# Designing a minibinder against chicken BDNF

The target is the neurotrophic factor BDNF from Gallus gallus.

Target sequence: HSDPARRGELSVCDSTSEWVTAAEKKTAVDMSGATVTVLEKVPVPKGQLKQYFYETKCNPKGYTKEGCRGIDKRHWNSQCRTTQSYVRALTMDNKKRVGWRFIRIDTSCVCTLTIKRGR

Starting binder: SYENMSDEELMLILLRELLKYADKVKKEKGGKLSESEVEEMILNKLKRLLATDPKYKKLNFSEEEMRILAQYVYTIVYEGNYKEFLKQQ

Modelled complex:
């Protein structure tokens, strides 16, 4: 129903998404430039919930090795690149204060273009 | 029975109830509510569950812990695919 291909739309870059644990992150740099520890567990009674992040990156097995779909290769070099944005995460600063802070994670796969010169 | 359920199992059941509720809010009110409004609705649902459902009585949430859980539920539903999340649990 929301499938872009059924509406005649195709992605220019293939991506894959997955939930990854905080153990794979360990530390991060927040929006203020400070290094923070990413908490492995959400602080709830009994401490049983792990913190996860939903990451989206370029699919390494997708049709991206020849560049982006739908680009005129005579005039453009193109490349699909994973990009990051800030998401909120439970973190601890160097003073052991727990709080929600924004950290960068992989959130998209975008097409970048450069013009072929000398042609 | 619920009386013999581990704390981990019980917390996961609670999380599933909150994720289903938050998904319902997103589908019914999507785009009409701010993040803080949705988080408050999730927090209120959590408070009602803790107050009315006897299987959750052994969970001693502080107000801060309840708010953190509501905010975490929001992130799972609004920033990712919660059904895929549940399969990984």
């Amino acid at each position: 129903h929301s499938d872009p291909a059924r509406r005649g739309e195709l992605s220019v870059c293939d991506s894959t998404s997955e939930w990854v644990t905080a153990a794979e992150k360990k530390t991060a740099v927040d929006m203020s430039g400070a290094t923070v520890t990413v908490l492995e567990k959400v602080p709830v009674p009994k401490g049983q919930l792990k913190q996860y992040f939903y990451e989206t990156k370029c699919n390494p097995k997708g049709y991206t090795k020849e560049g982006c779909r739908g680009i005129d290769k005579r005039h453009w070099n193109s490349q699909c690149r994973t990009t990051q944005s800030y998401v909120r995460a439970l973190t601890m600063d160097n003073k052991k204060r727990v709080g929600w802070r924004f950290i960068r994670i992989d959130t998209s796969c975008v097409c970048t273009l450069t013009i072929k010169r000398g042609r | 029975s619920y009386e013999n359920m581990s704390d981990e199992e019980l917390m996961l059941i609670l999380l599933r109830e909150l994720l289903k509720y938050a998904d319902k809010v997103k589908k019914e009110k999507g785009g009409k509510l701010s993040e803080s409004e949705v988080e408050e609705m999730i927090l209120n649902k959590l408070k009602r569950l803790l107050a009315t459902d006897p299987k959750y009585k052994k969970l001693n949430f502080s107000e801060e812990e309840m708010r953190i859980l509501a905010q975490y539920v929001y992130t799972i539903v609004y920033e990712g695919n919660y059904k895929e999340f549940l399969k990984q649990q």

All structures here are predicted, and each mutation's effect is inferred from a computed score for the interface, not measured.

## The target's K46 loop and R88 strand

Round 1 mutates the starting binder at three sites, E8->H in helix 1, F61->I in a loop and T75->D in helix 3, and the set is computed to be unfavorable. H8 gains a hydrogen bond to the backbone of target K46, and D75 a salt bridge to target R88. However, the smaller I61 keeps target P45 but loses V44, as do binder M11 and E65. The new polar bonds may not repay the lost nonpolar contact. The starting design remains the parent, the best design so far and the basis for further mutations.

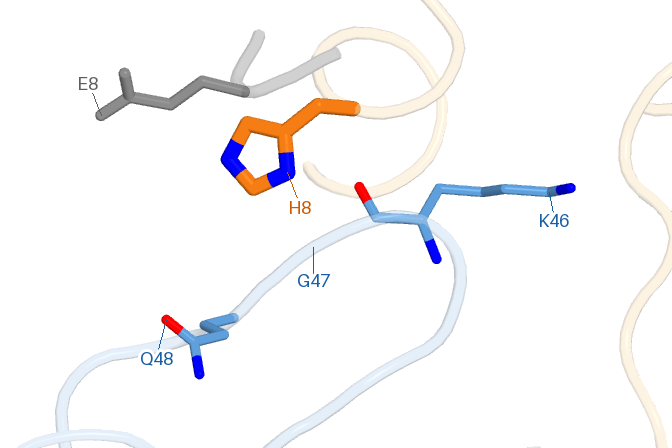
E8->H beside target K46, G47 and Q48, with the old side chain gray, the new one orange and target residues blue. Throughout, dashed lines are the polar contacts of just the one model drawn; the text follows the consensus of the predictions, so the two can differ.

In round 2, D7->N in helix 1 is about neutral by the score, and the parent stays. The amide still lies against target K46 but lacks the charge for aspartate's salt bridge. That ion pair appears to contribute little, as is common where water competes for both charges.

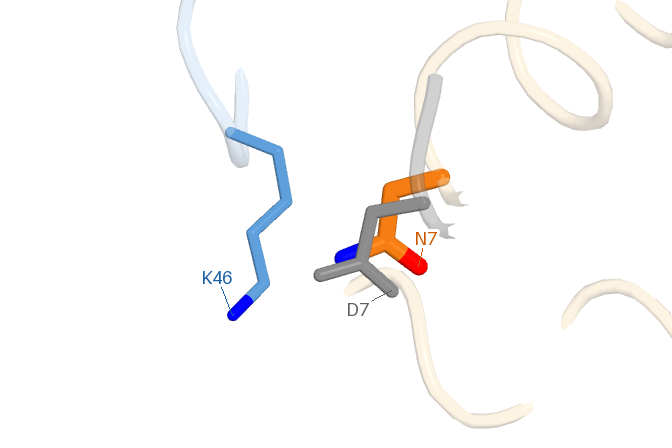
D7->N next to target K46.

Round 3 shortens an acid in helix 2 with E39->D, which is probably inferior by the score and is not kept. Either acid pairs with target R88. Farther away, binder Y72 and N81 lose hydrogen bonds to target Y52 and W19, respectively, so the shorter side chain may hold its salt bridge at the cost of shifting the binder.

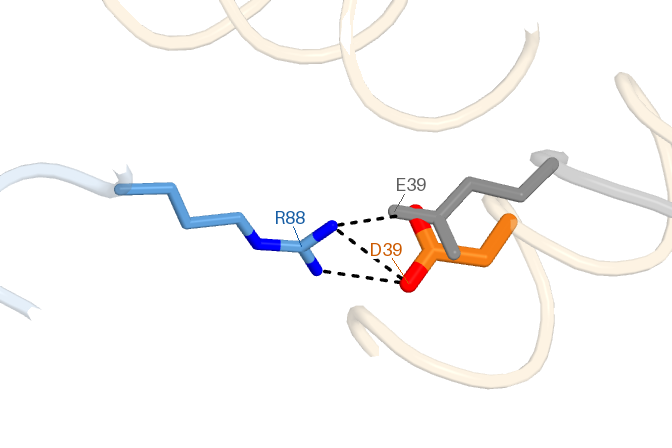
E39->D next to target R88.

## Binder helix 3 and the loop that follows it

Round 4 combines I68->M, I76->S and E79->I in helix 3, and is computed to be strongly unfavorable. In the parent, I68 rests on target P43 and L90, I76 meets target W19, and E79 only grazes the surface. The variant cannot be placed reliably on the target. Removing nonpolar cover from W19 is one plausible cause, but the three effects cannot be separated.

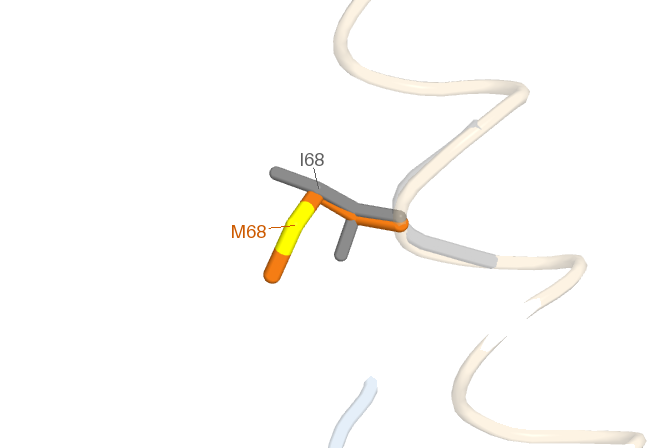
I68->M, with the parent laid onto the variant's pose.

Round 5 tries E8->H, E65->V and N81->I, giving a design far inferior by the score. The parent's E65, in helix 3, lies along target V44 and P45, while its loop residue N81 contacts target Y54 and makes a backbone hydrogen bond to W19. Branched nonpolar side chains may fit these sites poorly, though the predicted arrangement is too uncertain to show how.

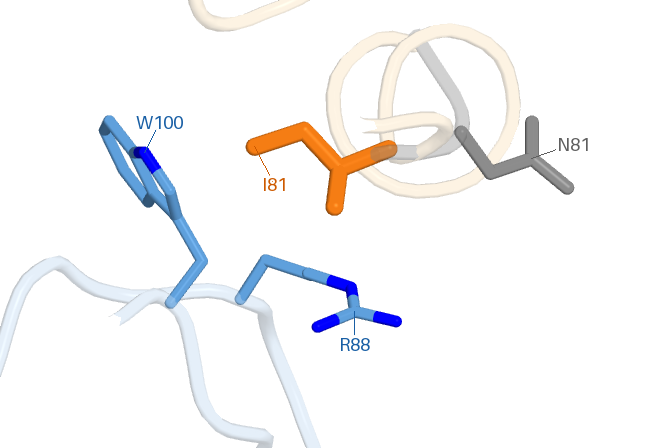
N81->I with target R88 and W100, the parent superimposed on the new pose.

Round 6 makes the single helix 3 mutation Q71->F, which scores about level with the parent and is not adopted. Glutamine both touches and hydrogen-bonds to target W100. Phenylalanine gives up the bond but spreads over W100 and R88, while binder E39 loses its salt bridge to R88. The gains and losses seem to cancel.

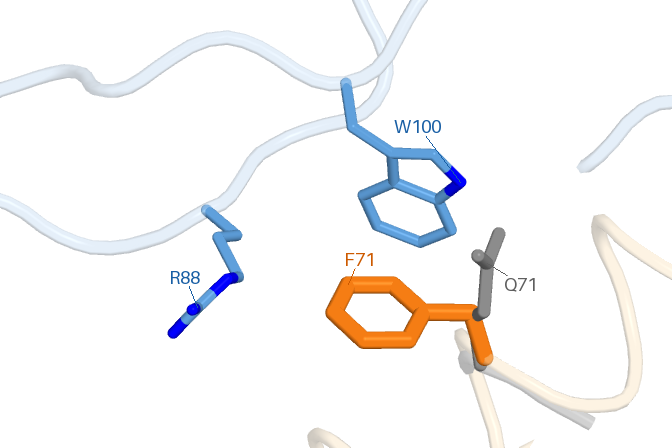
Q71->F beside target R88 and W100.

In round 7, E65->Y with N81->P is computed to be highly unfavorable. As in round 5, changing these two positions leaves no dependable model of the complex. Tyrosine could crowd target V44 and P45, and proline could distort the binder backbone that bonds to target W19.

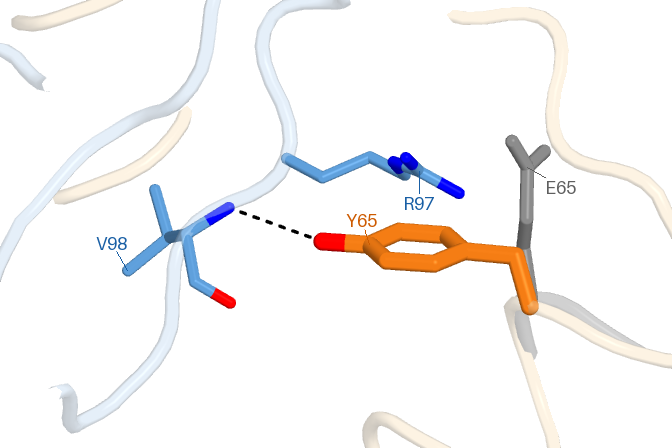
E65->Y with target R97 and V98, the parent superimposed on the new pose.

Round 8 enlarges an aromatic residue in helix 3 with Y74->W. The variant is superior by the score and becomes the parent. Both rings merely brush target R88, so direct contact does not explain the gain. The neighboring binder residue T75 acquires a hydrogen bond to R88, which suggests an indirect effect on how the helix sits.

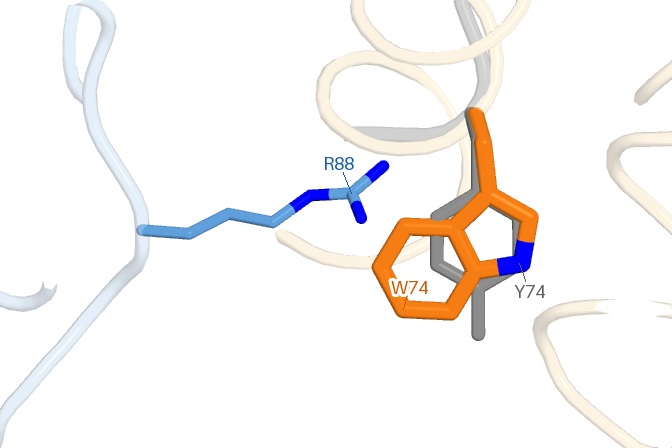
Y74->W near target R88.

## The target's aromatic patch at W19, Y52 and Y54

Round 9 introduces G80->V in the loop after helix 3, and is far inferior by the score. Glycine makes only glancing contact with target W19 and Y54, yet with valine the binder has no well-defined placement. Glycine can adopt backbone angles that strain other residues, so the loop may need that freedom, or may simply lack room for a side chain.

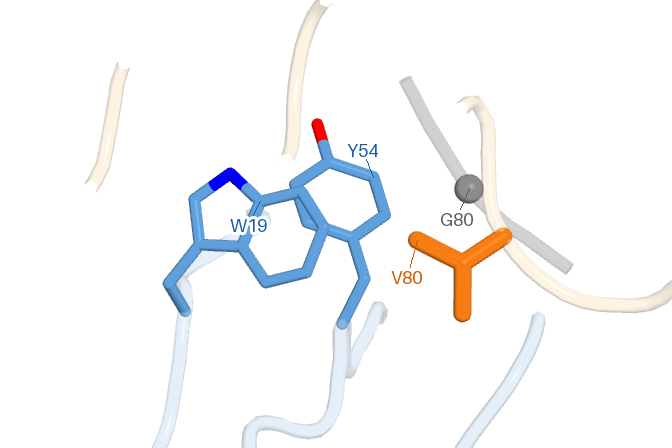
G80->V near target W19 and Y54.

Round 10 pairs E65->Y with E79->Q, both in helix 3, and is computed to be strongly unfavorable. In the parent, E65 contacts target V44 and P45, and E79 now leans on target V87. The variant's contacts cannot be trusted. All three variants that replace E65 have ended this way, which casts suspicion on that change, although it never occurs alone.

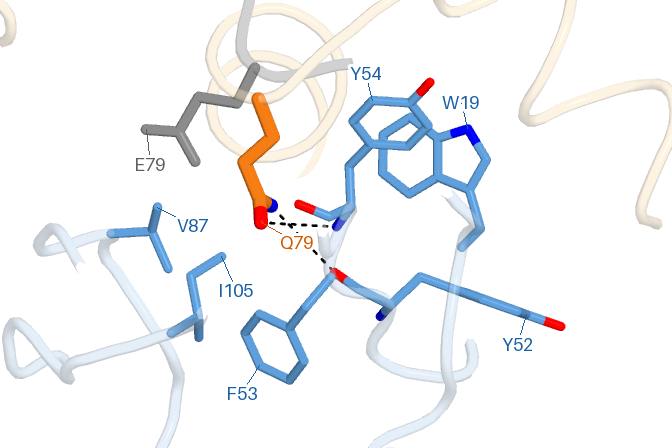
E79->Q among target W19, Y52, F53, Y54, V87 and I105.

Round 11 joins E79->Q to Q88->I in helix 4. The pair is computed to be favorable, and both mutations pass into the parent. Binder Q79 exchanges the contact with target V87 for one with W19 and a hydrogen bond to the backbone of Y54. Binder I88 keeps target W19 and adds Y52. A neutral amide and a hydrocarbon plausibly suit this aromatic patch better than the more polar originals, though this round cannot divide the credit. Since Q79 is tolerated here, E65->Y is the likelier problem in round 10.

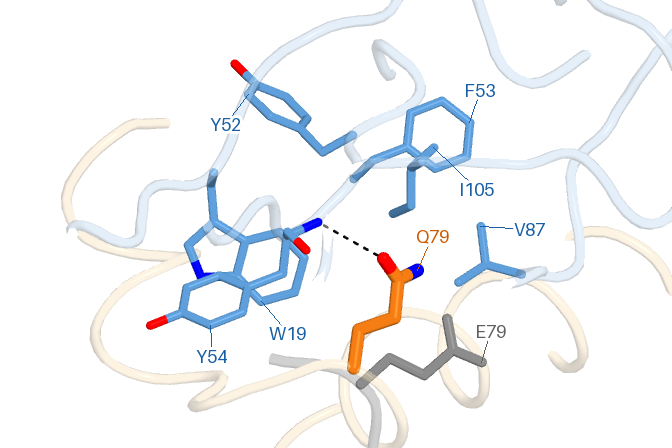
E79->Q with target W19, Y52, F53, Y54, V87 and I105.

## The target surface from P43 and W100 to W19

Round 12 makes I68->L and Q79->M in helix 3, and the result is far inferior by the score. L68 retains target P43 but trades L90 for W100. M79 touches target W19, F53 and V87, but loses the hydrogen bond to the Y54 backbone. Covering a polar backbone group without offering it a partner may be costly, and the leucine may add its own penalty.

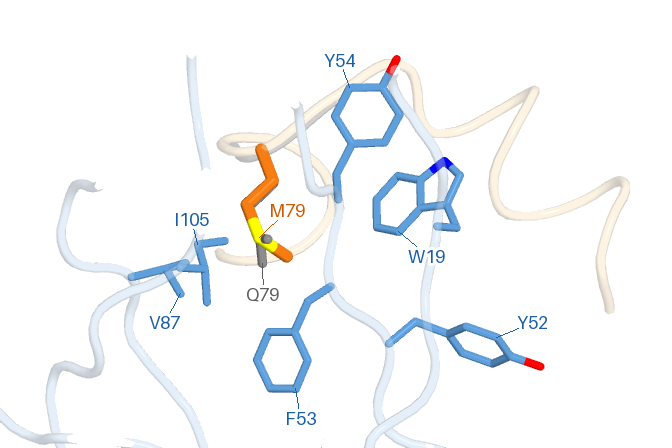
Q79->M among target W19, Y52, F53, Y54, V87 and I105.

In round 13, I68->L accompanies E84->L in helix 4, and the combination is computed to be unfavorable. Binder position 84 stays at the fringe of the interface. L68 again moves from target L90 to W100, while binder M11, E65 and L69 all lose target V44. Two setbacks with leucine suggest that isoleucine's branching helps seat this target loop, although neither round isolates it.

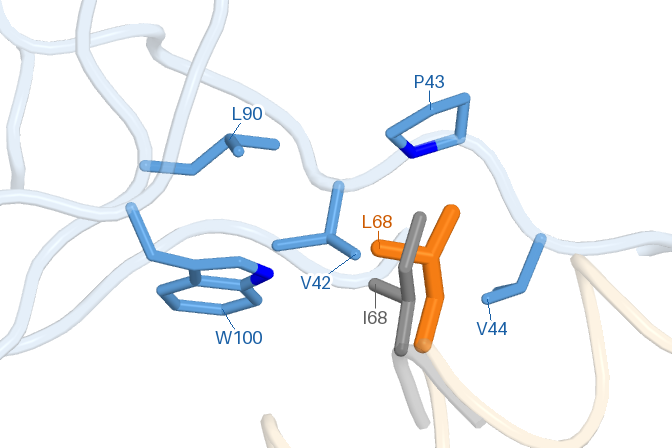
I68->L among target V42, P43, V44, L90 and W100.

Round 14 tests Q71->Y with I76->K in helix 3, a pair far inferior to the parent by the score. The original residues contact target W100 and W19, respectively, and no credible docking emerges for the variant. Because a ring at 71 is tolerated in round 6, the more likely cause is a charged lysine where isoleucine covered W19.

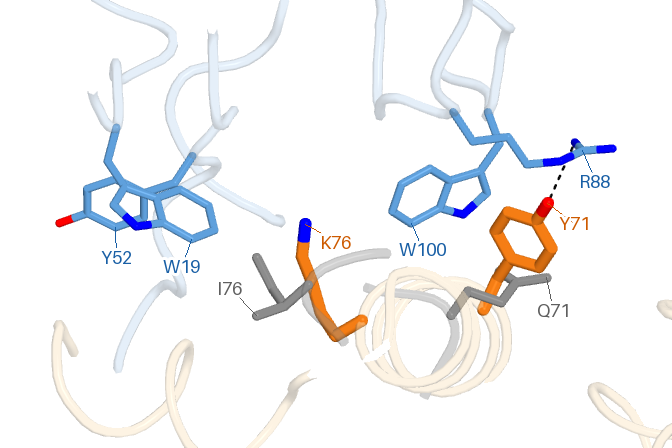
Q71->Y and I76->K with target W19, Y52, R88 and W100.

Round 15 changes the same positions with Q71->V and I76->Y, and is computed to be highly unfavorable. V71 touches target R88 and W100 without the hydrogen bond. Y76 bonds to the backbone of target Y52 but abandons W19, and binder D7 and E65 lose target K46 and P45, respectively. Serine, lysine and tyrosine at 76 have all appeared in large setbacks, consistent with a need for an aliphatic side chain there.

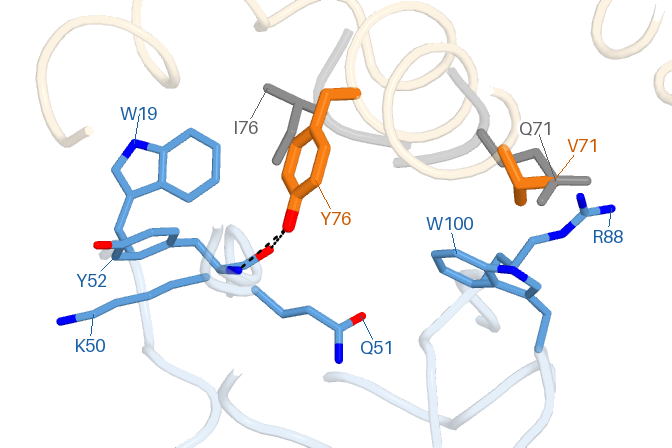
I76->Y and Q71->V with target W19, K50, Q51, Y52, R88 and W100.

Round 16 restores the starting residue in helix 4 with I88->Q, which is inferior by the score, so isoleucine stays. Glutamine still reaches target W19 but not Y52, and binder Y72 loses its hydrogen bond to the Y52 backbone. This single reversion shows that I88 contributes in its own right, probably by spanning both aromatic rings.

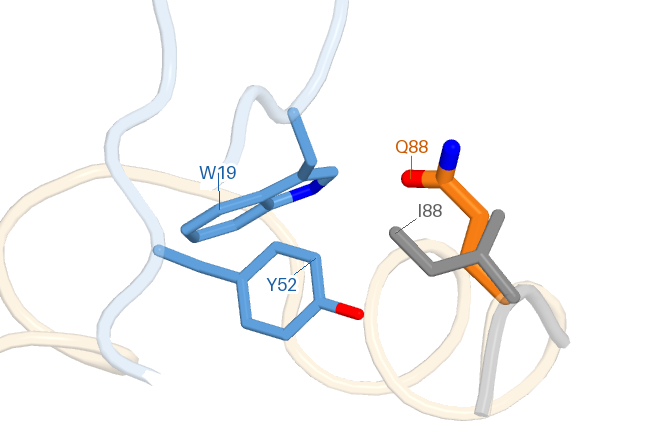
I88->Q beside target W19 and Y52.

In round 17, Q71->W and Q79->V in helix 3 are together computed to be strongly unfavorable. W71 lies on target R88 and W100, much as phenylalanine does in round 6. The short V79 loses target W19 and the bond to the Y54 backbone, and binder D7 and E35 lose their salt bridges. Lost reach at 79 is a reasonable explanation, but tryptophan's bulk may also matter.

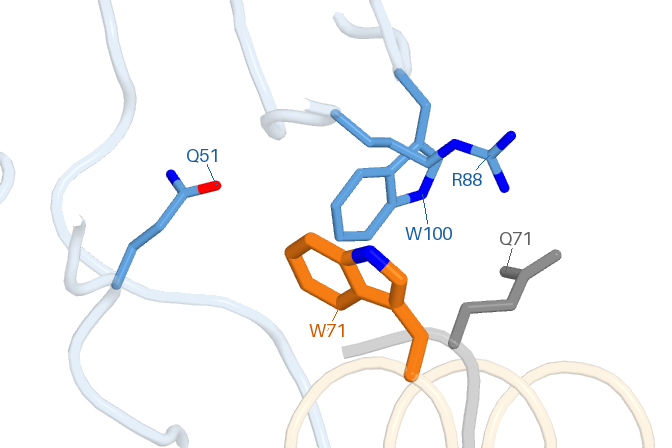
Q71->W with target Q51, R88 and W100.

Round 18 combines Y21->F in helix 1, N60->G in a loop and Q71->M in helix 3. The design is superior by the score, and all three are kept. F21 has no consistent contact with the target, and G60 only skims target P45. M71 gives up the hydrogen bond to target W100 and lies across both W100 and R88, while binder Q79 gains target F53 and V87. Flexible methionine may fit well, but other residues at 71 reach the same partners without a gain, so the other two mutations may share the credit.

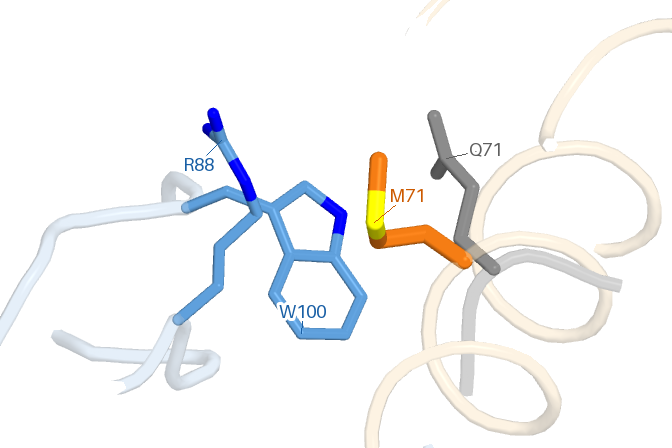
Q71->M beside target R88 and W100.

## The whole interface

The best design is that of round 18, which carries Y21->F, N60->G, Q71->M, Y74->W, E79->Q and Q88->I. It is far superior to the start by the score, and its interface is predicted with confidence.

Final binder: SYENMSDEELMLILLRELLKFADKVKKEKGGKLSESEVEEMILNKLKRLLATDPKYKKLGFSEEEMRILAMYVWTIVYQGNYKEFLKIQ

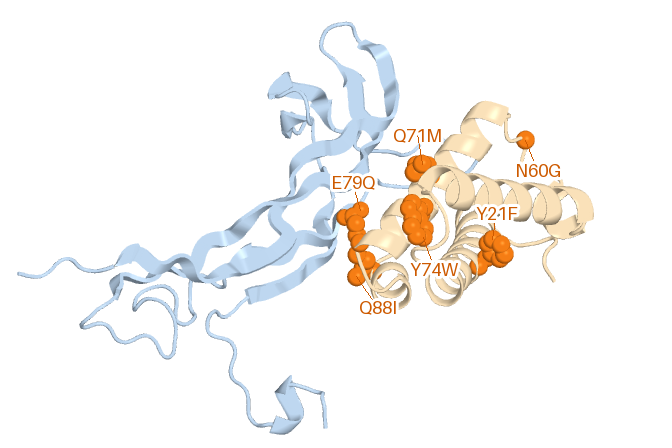
The final complex, with the target pale blue, the binder pale orange and side chains that differ from the start as orange spheres.

The predictions favor a binder that covers target W19 and Y52 with nonpolar side chains: I76 on W19, and F85 and I88 on both rings. Beside them, binder position 79 appears best served by glutamine, which is uncharged, reaches the aromatic patch and hydrogen-bonds to the backbone of target Y54. Binder Y72, never varied, supplies further backbone bonds to target K50 and Y52.

Along the target loop from P43 to P45, the favored design retains binder M11, F61, E65 and I68. Around target R88 and W100, it has a salt bridge from E35, methionine at the fairly tolerant position 71, threonine at 75 and tryptophan at 74. Of the adopted residues, only W74 and I88 are supported by single mutations.

The predictions argue against valine in place of binder G80, glutamine in place of I88 and, less firmly, shortening E39. Replacing binder E65, I68, I76 or N81, or making Q79 nonpolar, is also disfavored, though that evidence comes from combined mutations. The salt bridge to target K46 appears dispensable. Overall, the modelled interface favors well-fitted nonpolar contact, supported by hydrogen bonds to the target's backbone.